Remodelling a Two-Helix Minibinder Against the Ribosomal Silencing Factor RsfS

The target is RsfS from an Acidobacteriota bacterium, and the binder is a minibinder of 68 residues.

Target sequence: MLDSDTLELVREILAAAHDKKAFDVTALDVSGLTSFTDAFVLCSTSSDRHLDAVATEIRKRLKSQRKPLHIEGSGGGQWVLIDFADVIVHVFTEERRAFYNLEGLWGDAPLIEDQTDGAGIQGAAVDIEGEL

Starting binder sequence: MEEKEKLKRAFQKKAQQALQGEMKKLREAKKGGNEEEYKRLRQSVISLLMRIIKQAEELWNEMQEEEQ

Computed backbone of the complex, before any changes:
Amino acid sequence: MLDSDTLELVREILAAAHDKKAFDVTALDVSGLTSFTDAFVLCSTSSDRHLDAVATEIRKRLKSQRKPLHIEGSGGGQWVLIDFADVIVHVFTEERRAFYNLEGLWGDAPLIEDQTDGAGIQGAAVDIEGEL
Amino acid sequence: MEEKEKLKRAFQKKAQQALQGEMKKLREAKKGGNEEEYKRLRQSVISLLMRIIKQAEELWNEMQEEEQ
């Protein structure tokens, strides 16, 4: 069960990602599965420039509320990890997200409801994975 | 194509096993209430994730060179 402060952080991250048009945005409650964080937010982007815009917006939006403990990228702009302690954000280009498939480690994690604009996170990528 | 898929699966399995091992240690430290060890091990897990990210980029670049 996620703390209300953690849920609020997740919601602000989701809002920032959607404002920069990230897609397949997925929030996972991993508090029952791991001890190093409580939630993951995973975002897909269409290019390295798009990834940078999404990651920058997330960092900028949350800078006064939560300073990240660590930020690291792949060096080629294809994957960025932002560590907020109780939430870890992964921003990928779409092709690299499919290639790495690290979210498969957490595939049993409950989804966190995304209420950002009611558009939902029913991206085509979720259907491709055949979640049901 | 098939070679890319095999390399990807091997990489994913190695990454998954390494993360699970470190996460087990971290879970044990949290249960033991040793906050300083927990913080050290958590940083180790984050560092491992970051190393995995860099290794994934190296693998991707090798596959791009084979396309040439």
């Amino acid at each position: 069960m996620l703390d209300s402060d953690t849920l609020e952080l997740v919601r602000e991250i989701l809002a920032a990602a959607h404002d920069k048009k990230a897609f397949d945005v997925t929030a996972l409650d991993v508090s029952g599965l791991t001890s190093f964080t409580d939630a993951f937010v995973l975002c897909s982007t269409s290019s390295d420039r798009h990834l940078d815009a999404v990651a920058t917006e997330i960092r900028k939006r949350l800078k006064s509320q939560r300073k990240p403990l660590h930020i690291e990228g792949s060096g080629g702009g294809q994957w960025v990890l932002i560590d907020f302690a109780d939430v870890i954000v992964h921003v990928f280009t779409e092709e690299r997200r499919a290639f790495y498939n690290l979210e498969g480690l957490w595939g049993d994690a409950p989804l966190i409801e995304d209420q950002t604009d009611g558009a939902g996170i029913q991206g085509a990528a979720v259907d491709i994975e055949g979640e049901l | 194509m098939e070679e890319k898929e095999k390399l990807k699966r091997a990489f994913q399995k190695k990454a998954q096993q390494a993360l699970q091992g470190e996460m087990k240690k971290l879970r044990e430290a949290k249960k033991g209430g040793n906050e300083e060890e927990y913080k050290r091990l958590r940083q180790s897990v984050i560092s491992l994730l970051m190393r995995i990210i860099k290794q994934a980029e190296e693998l991707w670049n090798e596959m791009q060179e084979e396309e040439q």

RsfS belongs to a family of proteins that bind the large ribosomal subunit and hinder its joining to the small one. No laboratory measurement stands behind this study: the structures and the effects on binding are all computed.

The site on the target combines greasy and charged surface. F36 and its neighbours T34 and S35 lie in a loop. Strands contribute E72, W79, L81 and D83, and a helix presents E95, R96, F99, Y100, L102 and L105, with W106 in the loop just beyond. The starting binder meets this surface with two helices. From helix 1, K8 rests against target F99, while M23 and L26 reach target F36. From helix 2, V45, I46 and L49 also cover F36, R42 pairs with target D83, K54 with target E72, and E57 with target R96. W60 and M63 lie over target F99. Each variant below is made from the template, meaning the best design so far, and is compared with it.

1. With N34D/R42S/W60Y, the binder may well bind the target less avidly, and the template stays as it was. In the template, N34 sits in the loop between the helices without a steady target contact. R42, on helix 2, forms a salt bridge with target D83 and hydrogen-bonds to the backbone of F36 and A85. W60, further along that helix, lies against target E95, R96 and F99. The model cannot place the variant reliably at the site, so there are no new contacts to compare. Losing the positive charge of R42 opposite D83 is a plausible cause, but three replacements arrive together and none can be singled out.

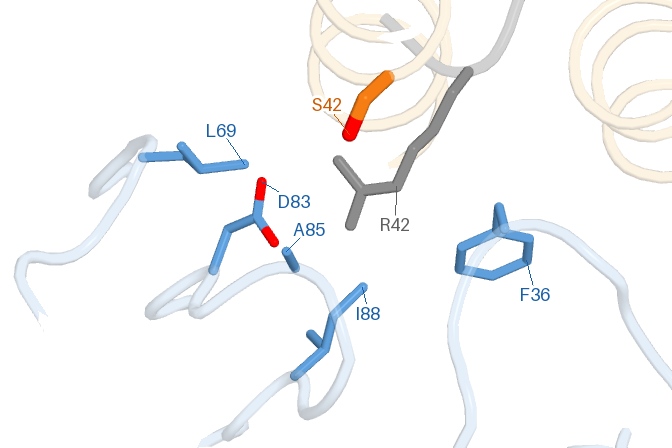
Close-up of R42S, with the old side chain in gray, the new one in orange and target residues F36, L69, D83, A85 and I88 in blue. Dashes in these pictures mark polar contacts in a single prediction; the text counts only contacts that most of the models share.

2. Tried W60Y alone; binding to the target holds steady, per model, and the template is kept. W60 covers target E95, R96 and F99 from helix 2. Y60 remains against all three and adds a hydrogen bond to E95, while I53, elsewhere on the helix, loses its contact with target L81. Tyrosine is smaller than tryptophan but still aromatic, and it carries a hydroxyl group, which probably explains how it keeps the greasy contact while gaining a polar one.

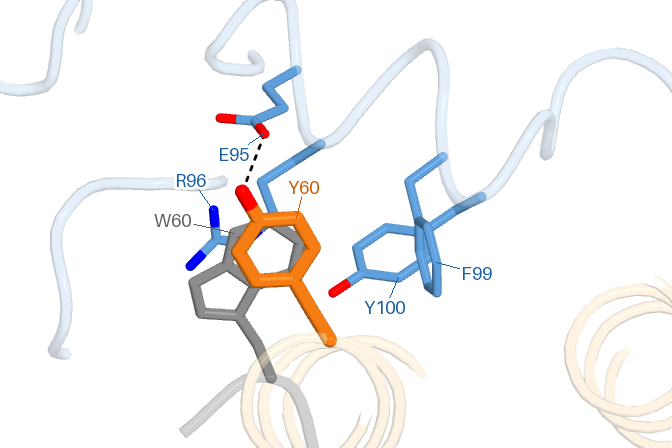
Close-up of W60Y beside target residues E95, R96, F99 and Y100.

3. E57K seems to diminish predicted affinity, so the template is unchanged. E57 lies on helix 2, where its negative charge forms a salt bridge with target R96. Lysine reverses that charge. The variant has no reliably modelled pose, so the fate of the contact cannot be read directly, but the likely problem is two positive charges facing each other.

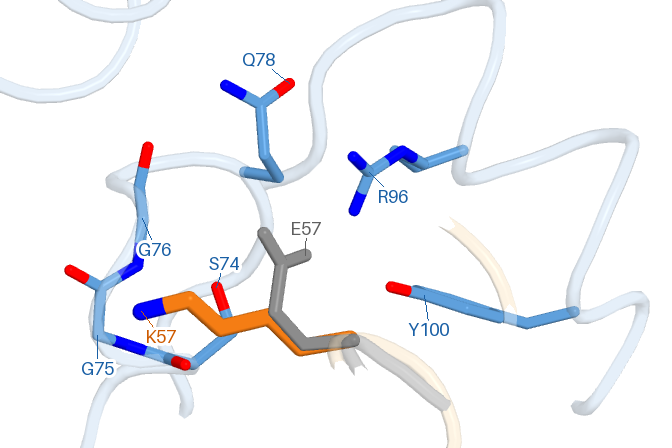
Close-up of E57K, laid onto the earlier design's pose, with target residues S74, G75, G76, Q78, R96 and Y100.

4. With M23E/I46V/M50I, the binder may well bind the target far more avidly, and all three replacements enter the template. On helix 1, M23 touches target F36; E23 instead contacts T34 and S35 and hydrogen-bonds to both, including the backbone of S35. On helix 2, V46 keeps only a slight hold on F36, where I46 had a firmer one, while I50 retains the M50 contact with target E72 and adds W79. Other contacts shift too: L19 now meets target W106, whereas L49 and I53 let go of L81. A polar glutamate plausibly suits the polar T34 and S35 better than methionine does, but the large predicted gain belongs to the three replacements jointly.

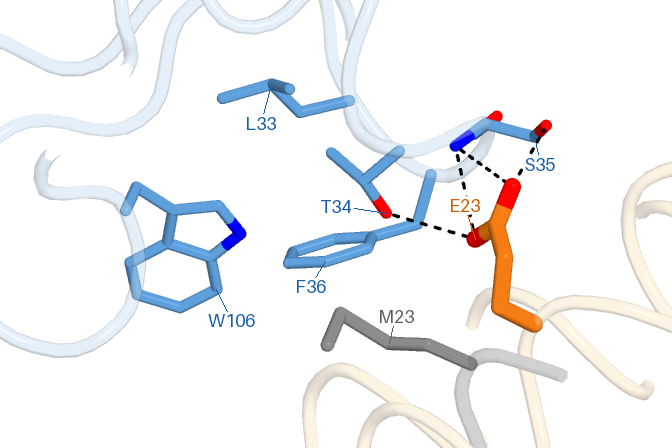
Close-up of M23E with target residues L33, T34, S35, F36 and W106.

5. Tried E23R; binding to the target drops, per model, and E23 stays in the template. On helix 1, E23 is hydrogen-bonded to target T34 and S35. R23 gives up those contacts for a hydrogen bond to the backbone of target L33. F11 gains a contact with target Y100, but this does not rescue the variant. The inference is that one new polar contact does not repay the loss of several. Because this replacement stands alone, it shows that a polar side chain is not enough at position 23: glutamate is predicted to serve better than arginine.

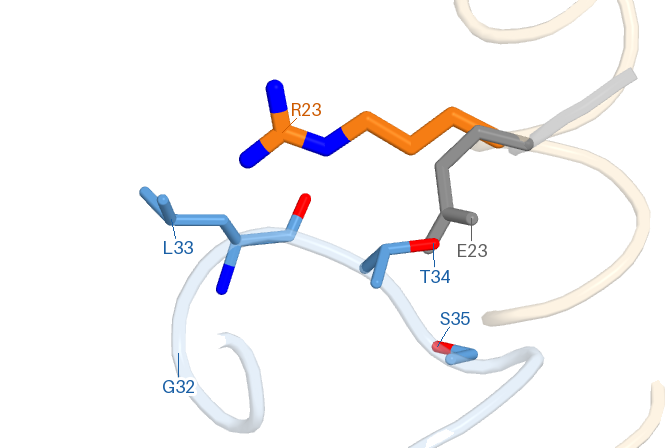
Close-up of E23R with target residues G32, L33, T34 and S35.

6. E57P seems to diminish predicted affinity, and the template remains in place. Here E57 holds target R96 through a salt bridge and also hydrogen-bonds to S74. P57 has no steady target contact. Nearby, Y60's predecessor W60 loses its hold on E95 and R96, although the backbone of I53 gains a hydrogen bond to target Y100. Proline has no charge to offer R96, which probably accounts for at least part of the loss.

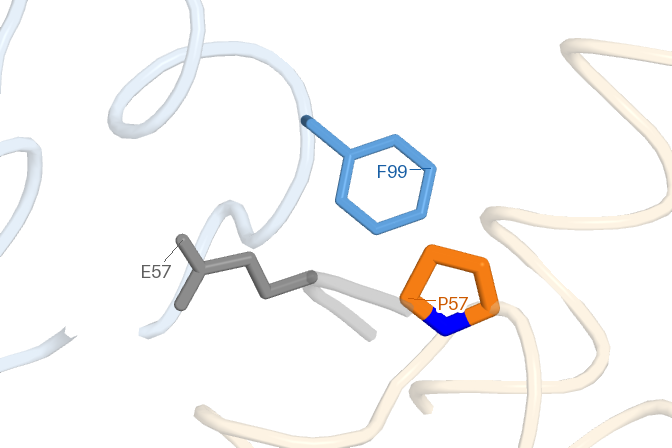
Close-up of E57P, with the old binder laid onto the new pose and target residue F99 shown.

7. With I53T/E57Y/N61R, the binder may well bind the target less avidly, and none of the three is carried forward. All lie on helix 2. I53 touches target W79, Y100 and L102; T53 keeps W79, adds F99 and loses the other two. Y57 gives up the salt bridge with R96 and the hydrogen bond to S74, turning instead to target Q78, E95 and F99. N61 has only a faint contact with R96, and R61 has no steady one. An uncharged tyrosine cannot replace the ionic pairing with R96, a likely contributor, though the joint change leaves the shares unsettled.

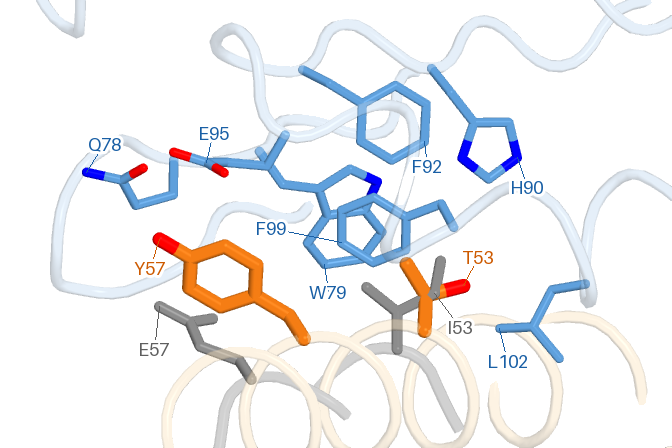
Close-up of I53T and E57Y with target residues Q78, W79, H90, F92, E95, F99 and L102.

8. Tried Q12E/R27N/R42H; binding to the target drops, per model, and the template stands. On helix 1, Q12 and E12 both make only marginal contacts, with E12 no longer near target Y100. R27 just grazes target S35, while N27 hydrogen-bonds to it. On helix 2, R42 has a salt bridge with target D83 and hydrogen bonds to the backbone of F36 and A85. H42 keeps the F36 backbone bond and hydrogen-bonds to D83, but loses the salt bridge and the A85 backbone bond. Histidine's weaker tendency to carry a positive charge may matter here, yet the three replacements cannot be separated.

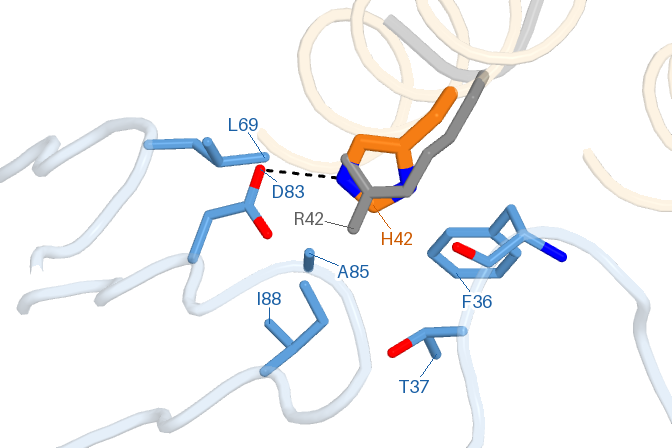
Close-up of R42H with target residues F36, T37, L69, D83, A85 and I88.

9. A15V seems to enhance predicted affinity, and V15 joins the template. A15, on the target-facing side of helix 1, has no steady target contact. V15 reaches target L102 and L105. F11 also gains contacts with target Y100 and L102, and L19 with F36. The simplest inference is size: valine's larger greasy side chain can meet two leucines that alanine leaves untouched.

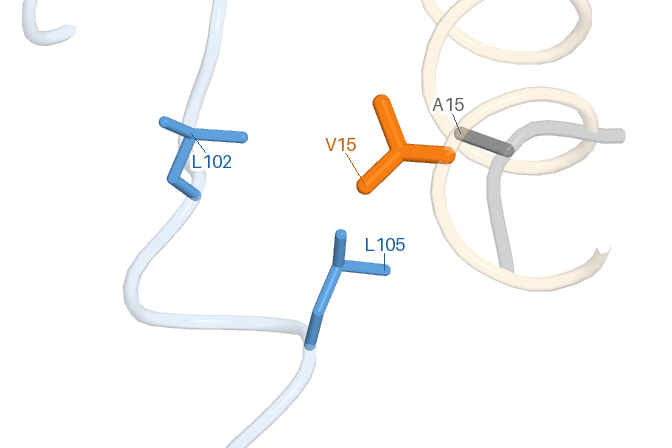
Close-up of A15V with target residues L102 and L105.

10. With V15G, the binder may well bind the target less avidly, so V15 is retained. G15 has no steady contact with target L102 or L105, and F11 and L19 lose the contacts they gained with V15. Some compensation appears: Q12 hydrogen-bonds to the backbone of F99, Q16 touches L105 and I53 touches L102. These do not restore the predicted binding. Glycine has no side chain to cover the leucines, which fits the benefit seen when alanine gives way to valine.

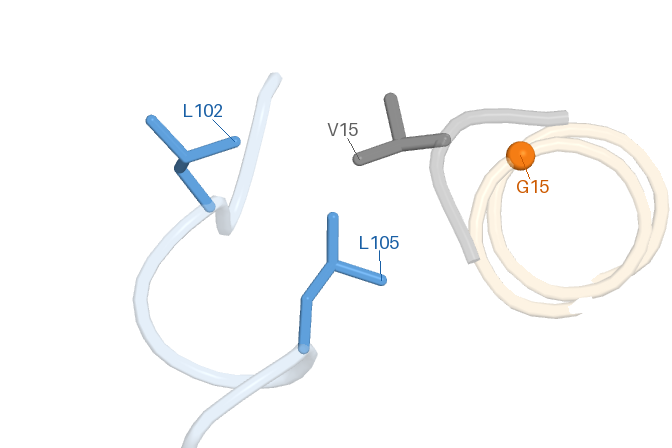
Close-up of V15G with target residues L102 and L105.

11. Tried E57Q; binding to the target drops, per model, and E57 stays. In this template, E57 contacts target R96 and Y100, with a salt bridge to the first and a hydrogen bond to the second. Q57 keeps only a contact with Y100, and neighbouring A56 loses its own contact there. Glutamine is close to glutamate in size and is still polar, but it is neutral. This single replacement therefore points to the negative charge as the feature that matters opposite R96.

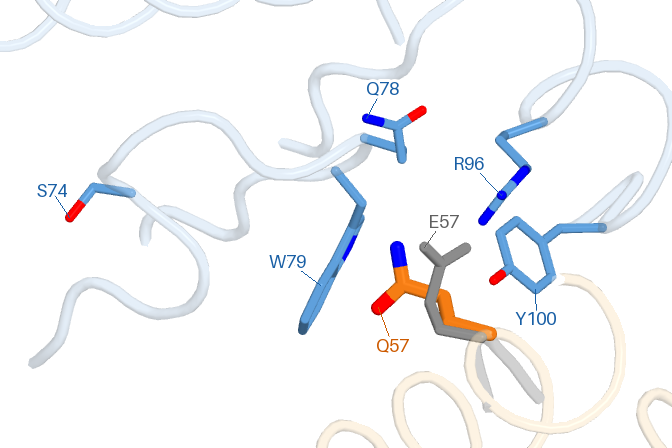
Close-up of E57Q with target residues S74, Q78, W79, R96 and Y100.

12. R42S seems to diminish predicted affinity, and the template keeps R42. The arginine has a salt bridge with target D83, hydrogen bonds to the backbone of F36 and A85, and contacts with both of those residues. S42 retains only a contact with F36. Serine is too short and has no charge, a likely reason for the loss. Tested alone, the replacement shows that R42 contributes to the predicted binding in its own right.

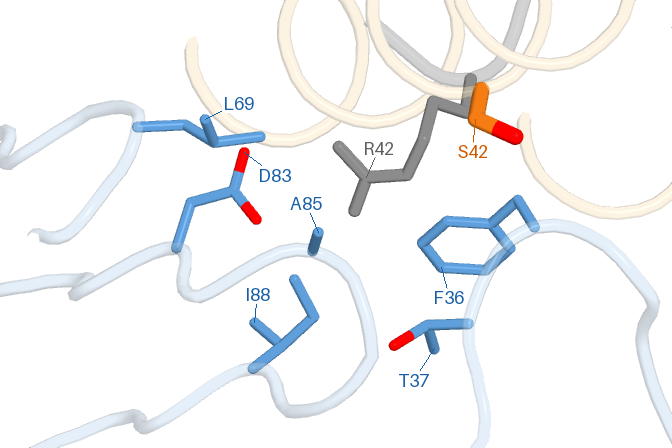
Close-up of R42S with target residues F36, T37, L69, D83, A85 and I88.

13. Tried W60Y again, now on the improved template; binding to the target rises, per model, and Y60 is carried forward. W60 lies against target E95, R96 and F99. Y60 keeps R96 and F99 and exchanges its contact with E95 for a hydrogen bond. The same replacement made no clear difference in the starting design, with much the same local contacts. Tyrosine's mix of aromatic ring and hydroxyl suits this mixed surface, but the contacts do not explain why the benefit appears only in this context.

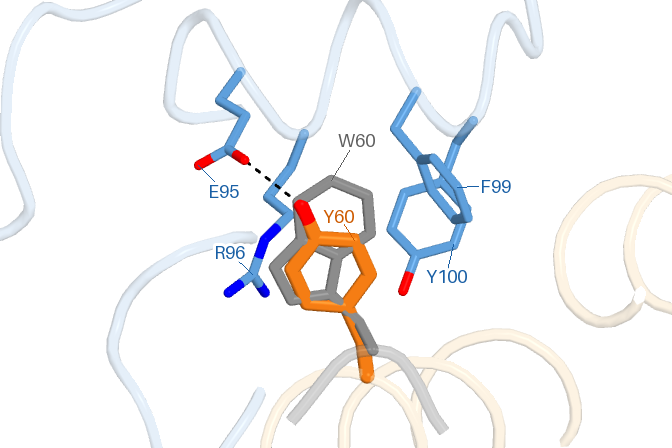
Close-up of W60Y in the improved template, with target residues E95, R96, F99 and Y100.

14. With R27E/Y38F/A56G, the binder may well bind the target far less avidly, and the template is unchanged. R27 and E27 each make only a slight contact with target S35. On helix 2, Y38 hydrogen-bonds to the backbone of S35, whereas F38 merely rests against that residue. A56 contacts target Y100, and G56 hardly reaches it. V15 also loses L102, despite new hydrogen bonds from K8 and Q12 to the target backbone. Phenylalanine lacks tyrosine's hydroxyl, so a lost polar contact is one probable factor in a large, shared decline.

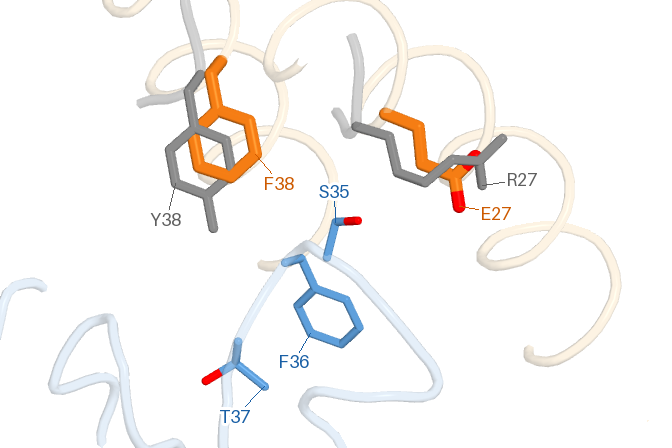
Close-up of R27E and Y38F with target residues S35, F36 and T37.

15. Q12R/E57D/Y60I seems to diminish predicted affinity, and none of these replacements is kept. On helix 1, Q12 hydrogen-bonds to the backbone of target Y100, while R12 makes only slight contacts with N101 and L105. On helix 2, D57 preserves the salt bridge with R96 and hydrogen bonds to S74 and Y100. I60 still touches R96 and F99 and adds Y100, but loses the hydrogen bond to E95. Isoleucine is greasy and cannot make that polar contact, which may contribute. The trial does not show whether aspartate would be tolerated at position 57 by itself.

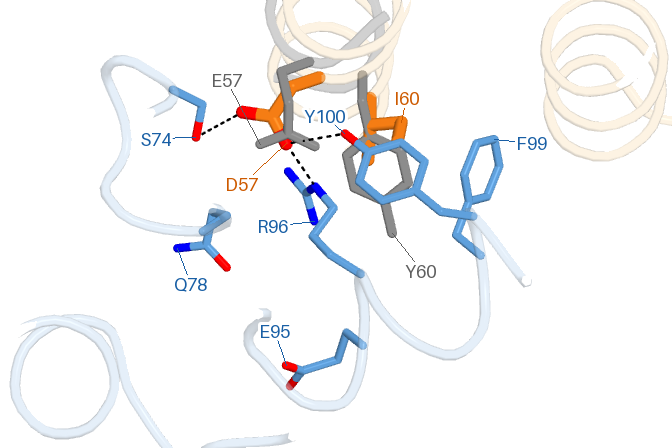
Close-up of E57D and Y60I with target residues S74, Q78, E95, R96, F99 and Y100.

16. With Y38H/V45W/Y60D, the binder may well bind the target far less avidly, and the template is again retained. H38 has just a trace of contact with target S35, in place of Y38's hydrogen bond to its backbone. W45 still touches target F36, as V45 does. D60 forms a salt bridge with R96 but gives up F99 and the hydrogen bond to E95. Beyond these positions, V15 loses L102, V46 loses F36 and I50 loses L81. A small charged side chain cannot replace an aromatic ring against F99, a plausible part of the decline, though the three effects remain mixed.

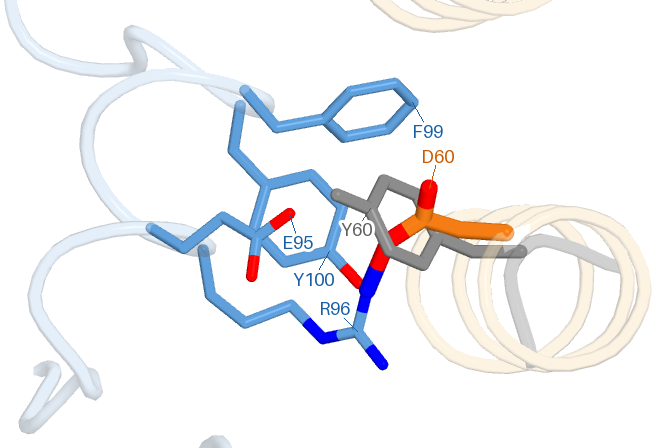
Close-up of Y60D with target residues E95, R96, F99 and Y100.

The best design overall is the template established by the second W60Y variant. It carries A15V, M23E, I46V, M50I and Y60 in place of W60, and its predicted binding is far better than that of the starting design.

Final binder sequence: MEEKEKLKRAFQKKVQQALQGEEKKLREAKKGGNEEEYKRLRQSVVSLLIRIIKQAEELYNEMQEEEQ

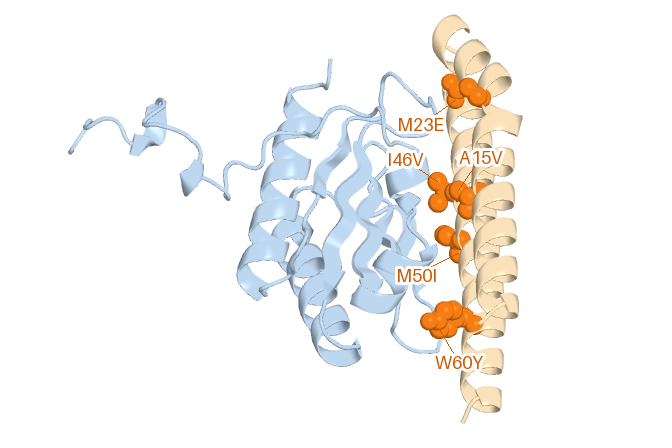
The whole final complex, with the target in pale blue, the binder in pale orange and the side chains that differ from the start as orange spheres.

What this target wants, as far as the predictions go, is a greasy core framed by well-placed charges. The clearest evidence concerns binder positions 15, 23, 42 and 57. Position 15 favors a side chain large enough to reach target L102 and L105: valine is preferred to both alanine and glycine. Position 23 favors glutamate beside target T34 and S35, and arginine is a poor substitute. Position 42 favors arginine, which can pair with D83 and reach the backbone of F36 and A85; serine alone is unfavorable, and histidine fares poorly in company. Position 57 favors a negative charge facing R96. Lysine, proline and glutamine each weaken the predicted binding, while aspartate remains unresolved.

Position 60 favors an aromatic side chain against F99, with tyrosine also able to hydrogen-bond to E95, though its advantage over tryptophan depends on the rest of the design. Isoleucine and aspartate there appear only in losing combinations. Tyrosine at position 38 is likewise best kept for its bond to the backbone of S35, with the same caution. Valine at 46 and isoleucine at 50 belong to a strongly favored set, but their separate worth is unknown. The predictions advise against removing the charges that face D83 and R96, trimming the side chain that covers L102 and L105, or assuming that any new contact will repay an old one.